User: The target is a HIT family protein from a Planctomycetota bacterium.

Target sequence: MRNPDCIFCKIIAGEIPSVQVYGDDRVVAFLDINPIAPGHTLLVPREHHATLPETPPEVLAALMAAARPVAQGLLAATRGEGFNFFQFNGACSGQEVMHLHFHLIPRRARDGVSFQWKQGRYREGEMAALGERIRGAIRCV

Starting minibinder: GRSAKEIAKEFIKRLKKAGKNDLATILTQYMRLVQFAMEQQGETEASRELARLVLKQFVERLRQAGEEEFAKEIEKALQ

In silico complex, binder last:
């Protein structure tokens, strides 16, 4: 499935150039043109699916299988000490291109990259109650 | 009519003058893909279409930031 108005679909088709670092029959990885750190890589299915919940399980499995060799290569090539692995779903979460993509960002100690969140807390009983609702919702999917 | 690249240059300046430097930086970053494509392939119909798609994506970013008037102006300029 391809969306002709999707920038990532155009990159995958070769219509827009990229620095591709991995490819198989289901998955492509290429460098982010605006990296958070050197080696910042996007791991992308060839099929157009917007978000993780909309993506077929076999495509998600192919993405995770590719993530291992991509991460190993990134760490070796950048002499990374670790990496961030994350993915956004929906505009409110920071997703800008509506084609599923995972970020792999090589990291080193004191590299100047920061991810900051304000942590919250639950009132008494609220965490357990929410857990029950989530478990129930998952069984209904 | 003005190209999408010319529109982007204009609005980068206008966003800075309006004190919206974060959004101007974001549009500059969005246009880096267009510049990379032009460096690799020259200015082509593909790079011109890419610039239009990038600006449409930026319009959505403006709307998420509550900048409806800038968003409408870019949309009108792309017509």
């Amino acid at each position: 499935m391809r969306n002709p108005d999707c920038i990532f679909c155009k990159i995958i088709a070769g219509e827009i150039p990229s620095v591709q670092v991995y490819g198989d029959d289901r998955v492509v990885a290429f460098l982010d043109i605006n990296p958070i750190a050197p080696g910042h890589t996007l791991l992308v299915p060839r099929e157009h699916h917007a978000t993780l919940p909309e993506t077929p399980p076999e495509v998600l499995a192919a993405l995770m299988a590719a993530a291992r060799p991509v991460a190993q290569g990134l760490l070796a090539a950048t002499r990374g000490e670790g990496f961030n692995f994350f993915q956004f779903n929906g505009a409110c979460s920071g997703q800008e291109v509506m084609h599923l993509h995972f970020h792999l960002i090589p990291r080193r100690a004191r590299d100047g990259v920061s991810f900051q969140w304000k942590q919250g807390r639950y009132r008494e009983g609220e965490m357990a109650a929410l857990g029950e609702r989530i478990r129930g919702a998952i069984r209904c999917v | 009519g003005r190209s999408a690249k010319e529109i982007a240059k204009e609005f980068i300046k206008r966003l800075k003058k309006a004190g919206k430097n974060d959004l101007a930086t974001i549009l500059t970053q969005y246009m880096r893909l267009v510049q990379f494509a032009m460096e690799q392939q020259g200015e082509t119909e593909a790079s011109r279409e890419l610039a239009r798609l990038v600006l449409k994506q930026f319009v959505e970013r403006l709307r998420q930031a509550g900048e409806e008037e800038f968003a409408k102006e870019i949309e009108k300029a792309l017509q």

Model: All structures and outcomes here are computed, not measured, with binding judged from modelled interfaces.

User: The first round is I26M/Q29R/R32N/F36Y, all in binder helix 2. I26 has no steady contact, Q29 and R32 hydrogen-bond to target N34, and F36 lies against target P17, S18 and I33. What happens?

Model: This design is predicted to bind better and becomes the reference, the design that further mutations build on and are compared with. M26 reaches target E96, and R29 forms a salt bridge with it while keeping the backbone hydrogen bond to N34. N32 also bonds to N34, and Y36 retains target P17 and I33. Pairing a positive side chain with E96 plausibly helps, though no mutation is isolated.

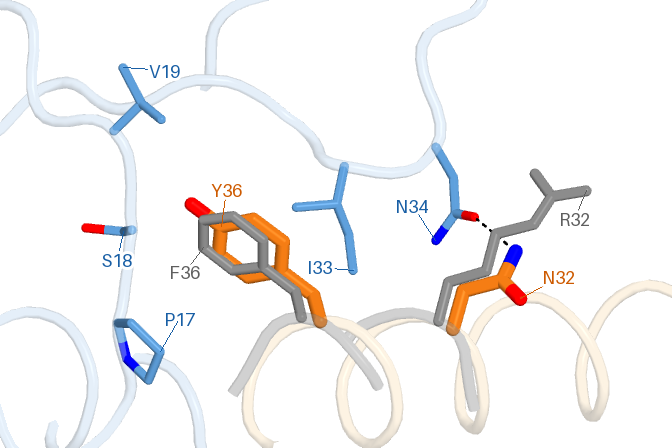
F36Y and R32N near target P17, I33 and N34, with old side chains gray, new ones orange and target residues blue. Dashes in these pictures mark polar contacts in a single prediction; only those that persist from model to model count as bonds in the text.

User: What about Y30W/A37I/L53K? Binder Y30 bonds to the backbone of target E96, A37 touches P17, and L53, in helix 3, rests on D5 and K10.

Model: It is predicted to bind worse, so the reference stays. W30 still hydrogen-bonds to target E96 and I37 shifts to I16, but K53 finds no steady partner and binder L50 loses I16. Lysine may be repelled by target K10, or the bulkier side chains may disturb the fit.

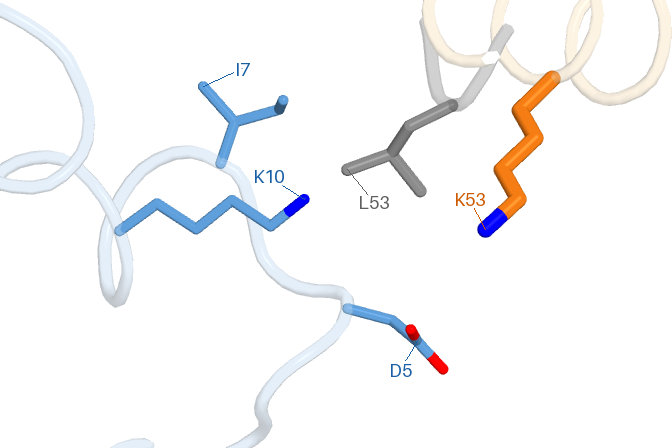
L53K beside target D5, I7 and K10.

User: And E49S/A65M? Both positions are in binder helix 3, without steady target contacts.

Model: Predicted binding is about the same, and neither is kept. The new residues also stay clear of the target, which probably explains the indifference, although binder R61 gains a hydrogen bond to the backbone of target A91.

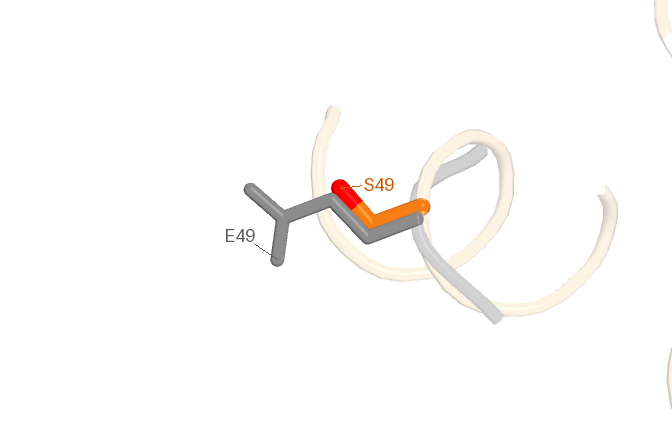
E49S, with no target residue close enough to draw.

User: Next is R29A/N32H/Q41E. Binder R29 holds target N34 and E96, N32 bonds to N34, and Q41 touches P17.

Model: The combination is predicted to be severely damaging and is dropped. No reliable bound arrangement emerges, so new contacts are unknown. Alanine cannot form the salt bridge, and histidine may fit poorly at target N34, but the blame cannot be divided.

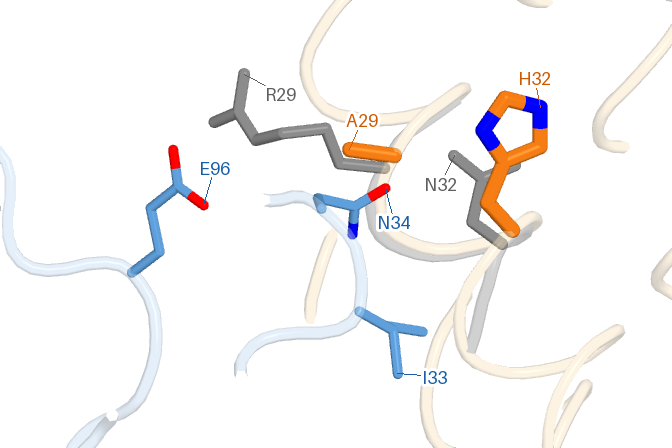
R29A and N32H laid onto the earlier design's pose, near target I33, N34 and E96.

User: How does Y30L/L33Y fare? Binder Y30 contacts target E96, while L33 sits against target I7, I16 and I33.

Model: The pair is predicted to be advantageous and becomes the reference. L30 only grazes target I7, E96 and V97, while Y33 nestles against target I7, F8, I11 and I33. The ring probably covers this hydrophobic patch more fully than leucine, and the smaller residue at binder position 30 may give it room.

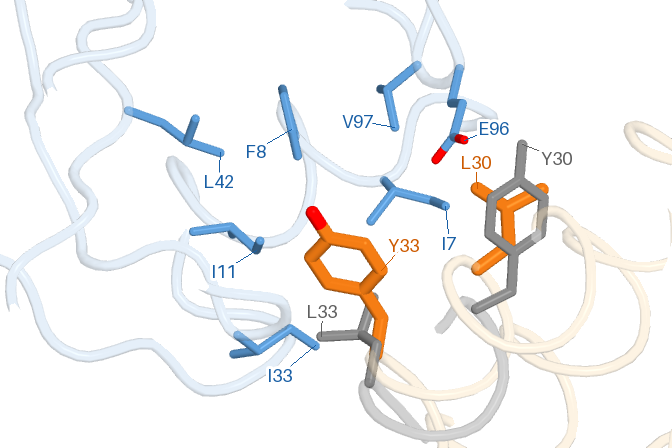
L33Y and Y30L among target I7, F8, I11, I33, E96 and V97.

User: What does E49S/E60I do? Neither binder glutamate has a steady target contact.

Model: It is predicted to be tolerated, without a gain, and the reference stands. S49 and I60 do not engage the target either, so removing these charges seems to matter little.

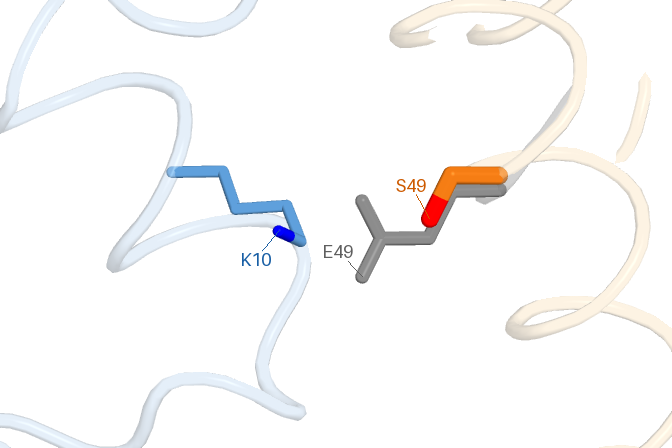
E49S near target K10.

User: Now Q41M/L53A/E60I. Binder Q41 touches target P17, L53 lies on D5 and K10, and E60 has no steady partner.

Model: The design is predicted to bind better, making it the new reference. M41 stays on target P17, A53 keeps D5, and binder L50 and V54 gain contact with I7. Alanine may let helix 3 settle closer, and methionine may suit proline's nonpolar ring. I60 remains out of contact and was in the previous neutral pair, so it is the least likely contributor.

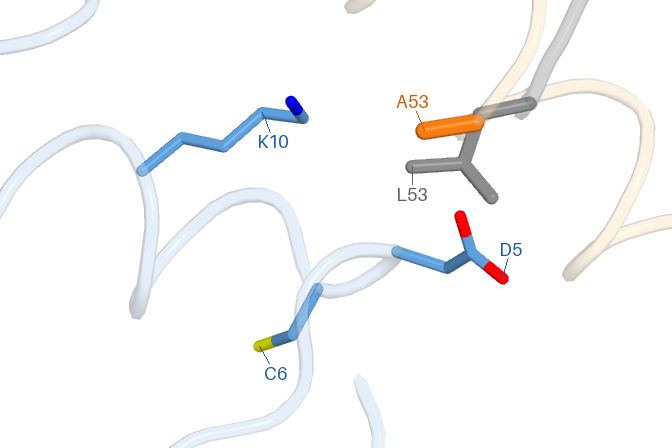
L53A beside target D5, C6 and K10.

User: What about Q40R/Q57N? Binder Q40 rests on target P17, and Q57 on D5.

Model: Binding is predicted to be essentially unchanged, so neither carries forward. R40 stays on target P17, and N57 bonds to the backbone of D5. Binder K56 gains a salt bridge with D5, A37 reaches I16, and L50 reaches K10. Extra contacts need not bring a net benefit, perhaps because exposed polar groups already interact well with water.

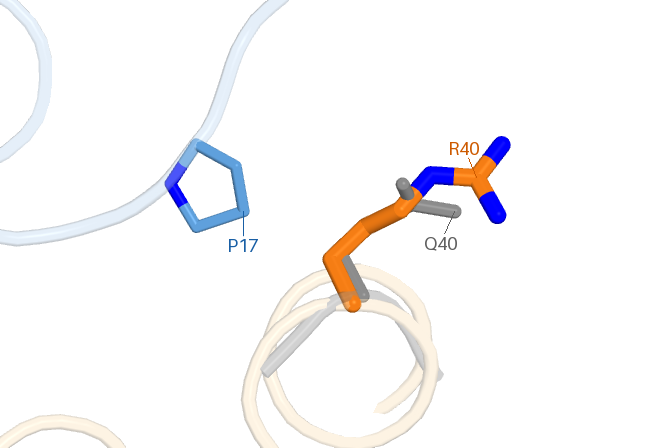
Q40R beside target P17.

User: And M41Y/E49D/L50F? Binder M41 touches target P17, E49 brushes K10, and L50 lies against I7 and I16.

Model: This one is predicted to bind far worse and is set aside. Y41 covers target I16 and P17, F50 touches I7, K10 and I16, and D49 has no steady contact. Binder A53 loses D5. Introducing both rings together might crowd the interface, but the contacts do not clearly explain so large a drop.

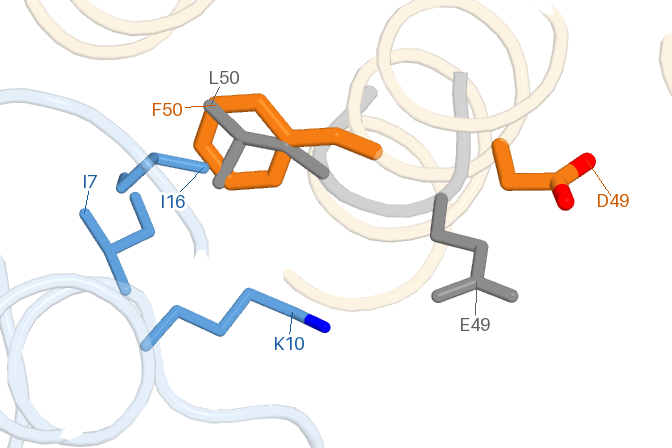
L50F and E49D near target I7, K10 and I16.

User: Next comes R14E/D22E/Q40R. Binder R14, in helix 1, and D22, in helix 2, have no steady contacts, while Q40 touches target P17.

Model: The prediction shows no real change in binding, and the reference holds. Neither glutamate engages the target, and R40 again rests on P17. Arginine's nonpolar stem can probably do the same job there as glutamine's.

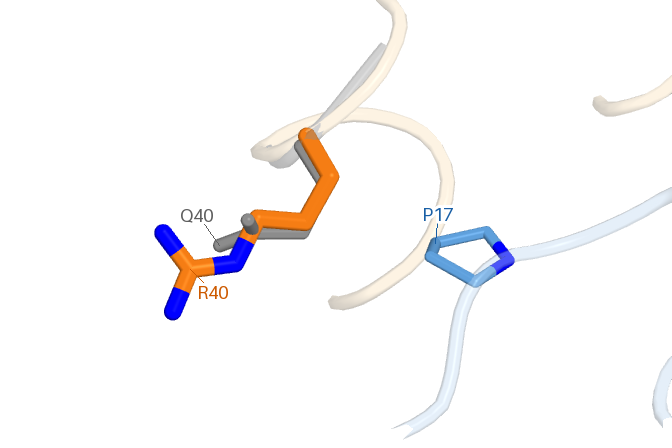
Q40R next to target P17.

User: How about L50F/Q57N/R61V/K76R? Binder L50 touches target I7 and I16, and Q57 touches D5. R61 lies against A91, E96 and M98 and bonds to the backbone of Q95 and E96. K76, in helix 4, has no steady contact.

Model: These mutations are predicted to be tolerated but bring no gain, so they are not kept. F50 spreads over target I7, K10, I11 and I16, and R76 stays uninvolved. V61 keeps only M98, while N57 bonds to the backbone of E96 and M98, possibly compensating for the lost arginine. Phenylalanine can evidently fit at binder position 50, so the drop with M41Y/E49D/L50F probably involves its companions.

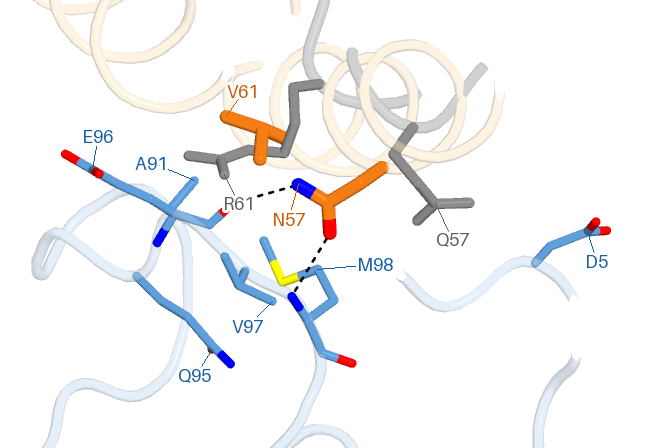
R61V and Q57N near target D5, A91, Q95, E96, V97 and M98.

User: What happens with R29Y/E49N? Binder R29 bonds to target N34 and forms the salt bridge with E96, while E49 skims K10.

Model: The pair is predicted to be damaging, leaving the reference in place. Y29 touches target N34 and E96 but makes neither the hydrogen bond nor the salt bridge, and binder M26 loses E96. Since N49 skims K10 just as glutamate did, losing the arginine is the likelier cause.

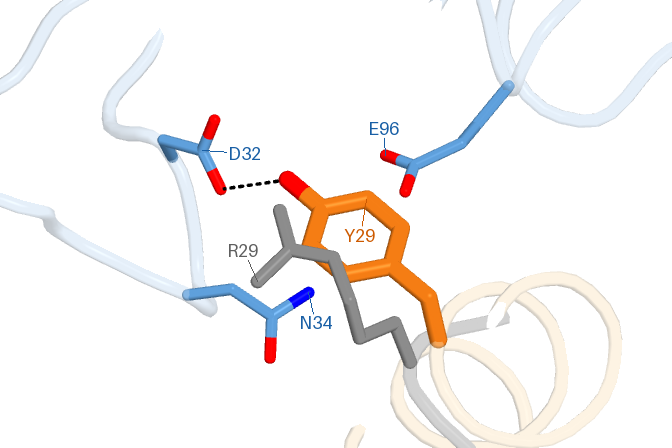
R29Y near target D32, N34 and E96.

User: And R29N/N32D/Y33R? Binder R29 engages target N34 and E96, N32 bonds to N34, and Y33 occupies the hydrophobic patch.

Model: Predicted binding is much worse, with no trustworthy pose, and the variant is discarded. Arginine at binder position 33 would put a charge among nonpolar side chains, while asparagine at 29 cannot form a salt bridge. Either could be costly, as could the new aspartate.

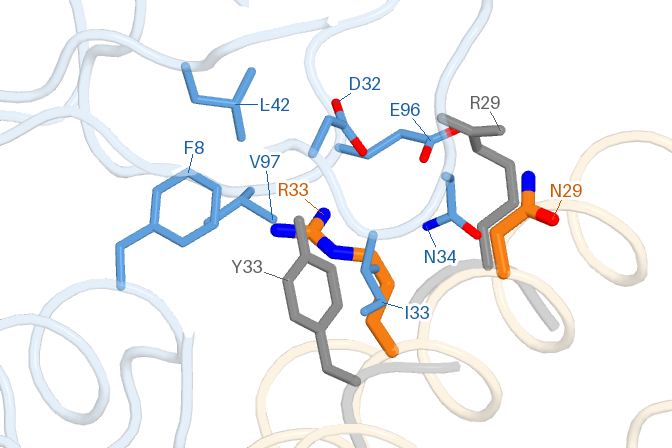
Y33R and R29N laid onto the earlier design's pose, near target F8, I33, N34 and E96.

User: What about Q40N/E49Q/L50I/A53E? Binder Q40 touches target P17, E49 grazes K10, L50 meets I7 and I16, and A53 sits against D5.

Model: This is predicted to bind far worse, and the reference stays. The complex is too uncertain to assign contacts. Glutamate at binder position 53 would bring bulk and negative charge beside target D5, a plausible problem, though the other mutations may contribute.

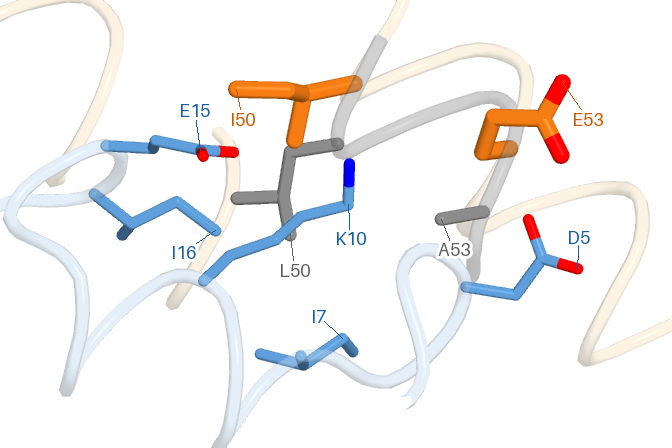
L50I and A53E near target D5, I7, K10, E15 and I16.

User: Then L30R/Y33R/K56L/R61Q? Binder L30 grazes target I7, E96 and V97, and Y33 fills the hydrophobic patch. K56 brushes D5, and R61 holds the loop around E96.

Model: A large loss of binding is predicted, so none is adopted. No convincing bound structure appears. Both variants containing Y33R behave this way, consistent with the patch rejecting charge, although neither tests that mutation alone.

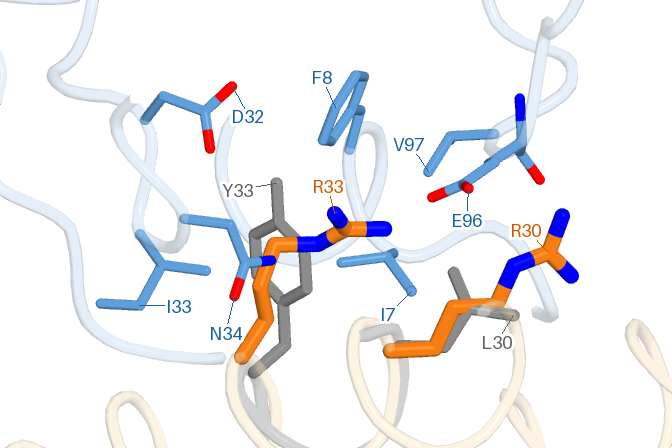
Y33R and L30R laid onto the earlier design's pose, near target I7, F8, I33, E96 and V97.

User: How does R29K/Q57E do? Binder R29 contacts target N34 and E96, and Q57 rests on D5.

Model: It is predicted to be strongly damaging and is not kept. K29 preserves both the hydrogen bond to target N34 and the salt bridge with E96. E57 leaves D5 and only brushes E96, V97 and M98. Repulsion from the acidic D5 and E96 is a reasonable explanation, especially as neutral asparagine is tolerated there, but a cost from lysine cannot be excluded.

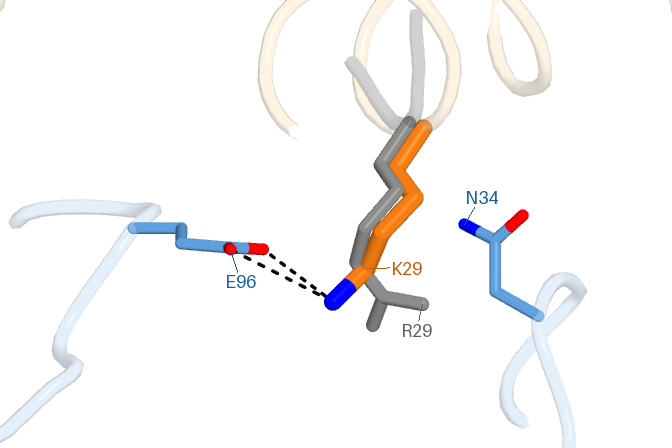
R29K beside target N34 and E96.

User: And M26F/R29A? Binder M26 lies against target E96, and R29 links N34 and E96.

Model: The design is predicted to bind much worse, so the reference is unchanged. F26 still touches target E96, and A29 keeps the backbone hydrogen bond to N34, but the salt bridge disappears. Binder R61 also loses its hold on Q95, E96 and M98. R29 may help seat this whole loop, though F26 could also disturb it.

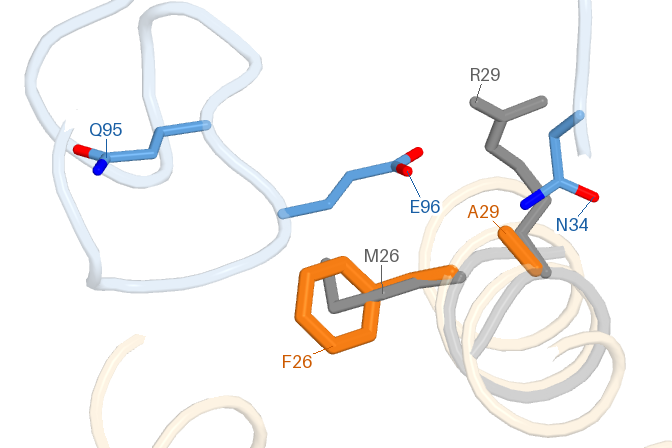
R29A and M26F near target N34, Q95 and E96.

User: Which design is best overall, and what does this target want?

Model: The best carries I26M/Q29R/Y30L/R32N/L33Y/F36Y/Q41M/L53A/E60I. It is predicted to bind far better than the start, with a confidently modelled interface.

Final sequence: GRSAKEIAKEFIKRLKKAGKNDLATMLTRLMNYVQYAMEQMGETEASRELARAVLKQFVIRLRQAGEEEFAKEIEKALQ

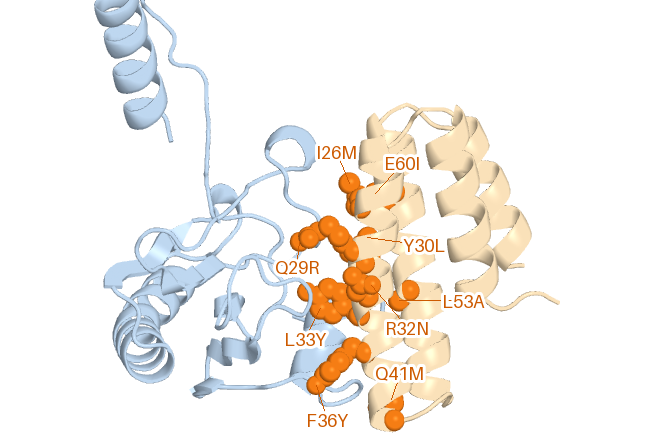
The final complex, with the target pale blue, the binder pale orange and side chains that differ from the start as orange spheres.

The predictions favor an interface carried by binder helices 2 and 3, with hydrophobic packing beside a polar anchor. Binder position 33 suits tyrosine against target I7, F8, I11 and I33, alongside leucine at binder position 30. Position 29 favors arginine, which links target N34 and E96, supported by binder M26 and N32. Binder Y36, A37, Q40 and M41 surround target P17, with arginine also tolerated at 40.

On binder helix 3, the predictions favor nonpolar L50 and V54 against target I7, a small alanine at 53 and a neutral amide at 57. Binder R61 holds the loop around target E96 but appears replaceable when other contacts compensate. Changes at binder positions with little or no target contact seem to offer little.

The predictions argue against replacing binder R29, placing charge at 33 or 53, or putting an acid at 57 near target D5 and E96. Because these mutations all come in combinations, each position's individual role remains an inference.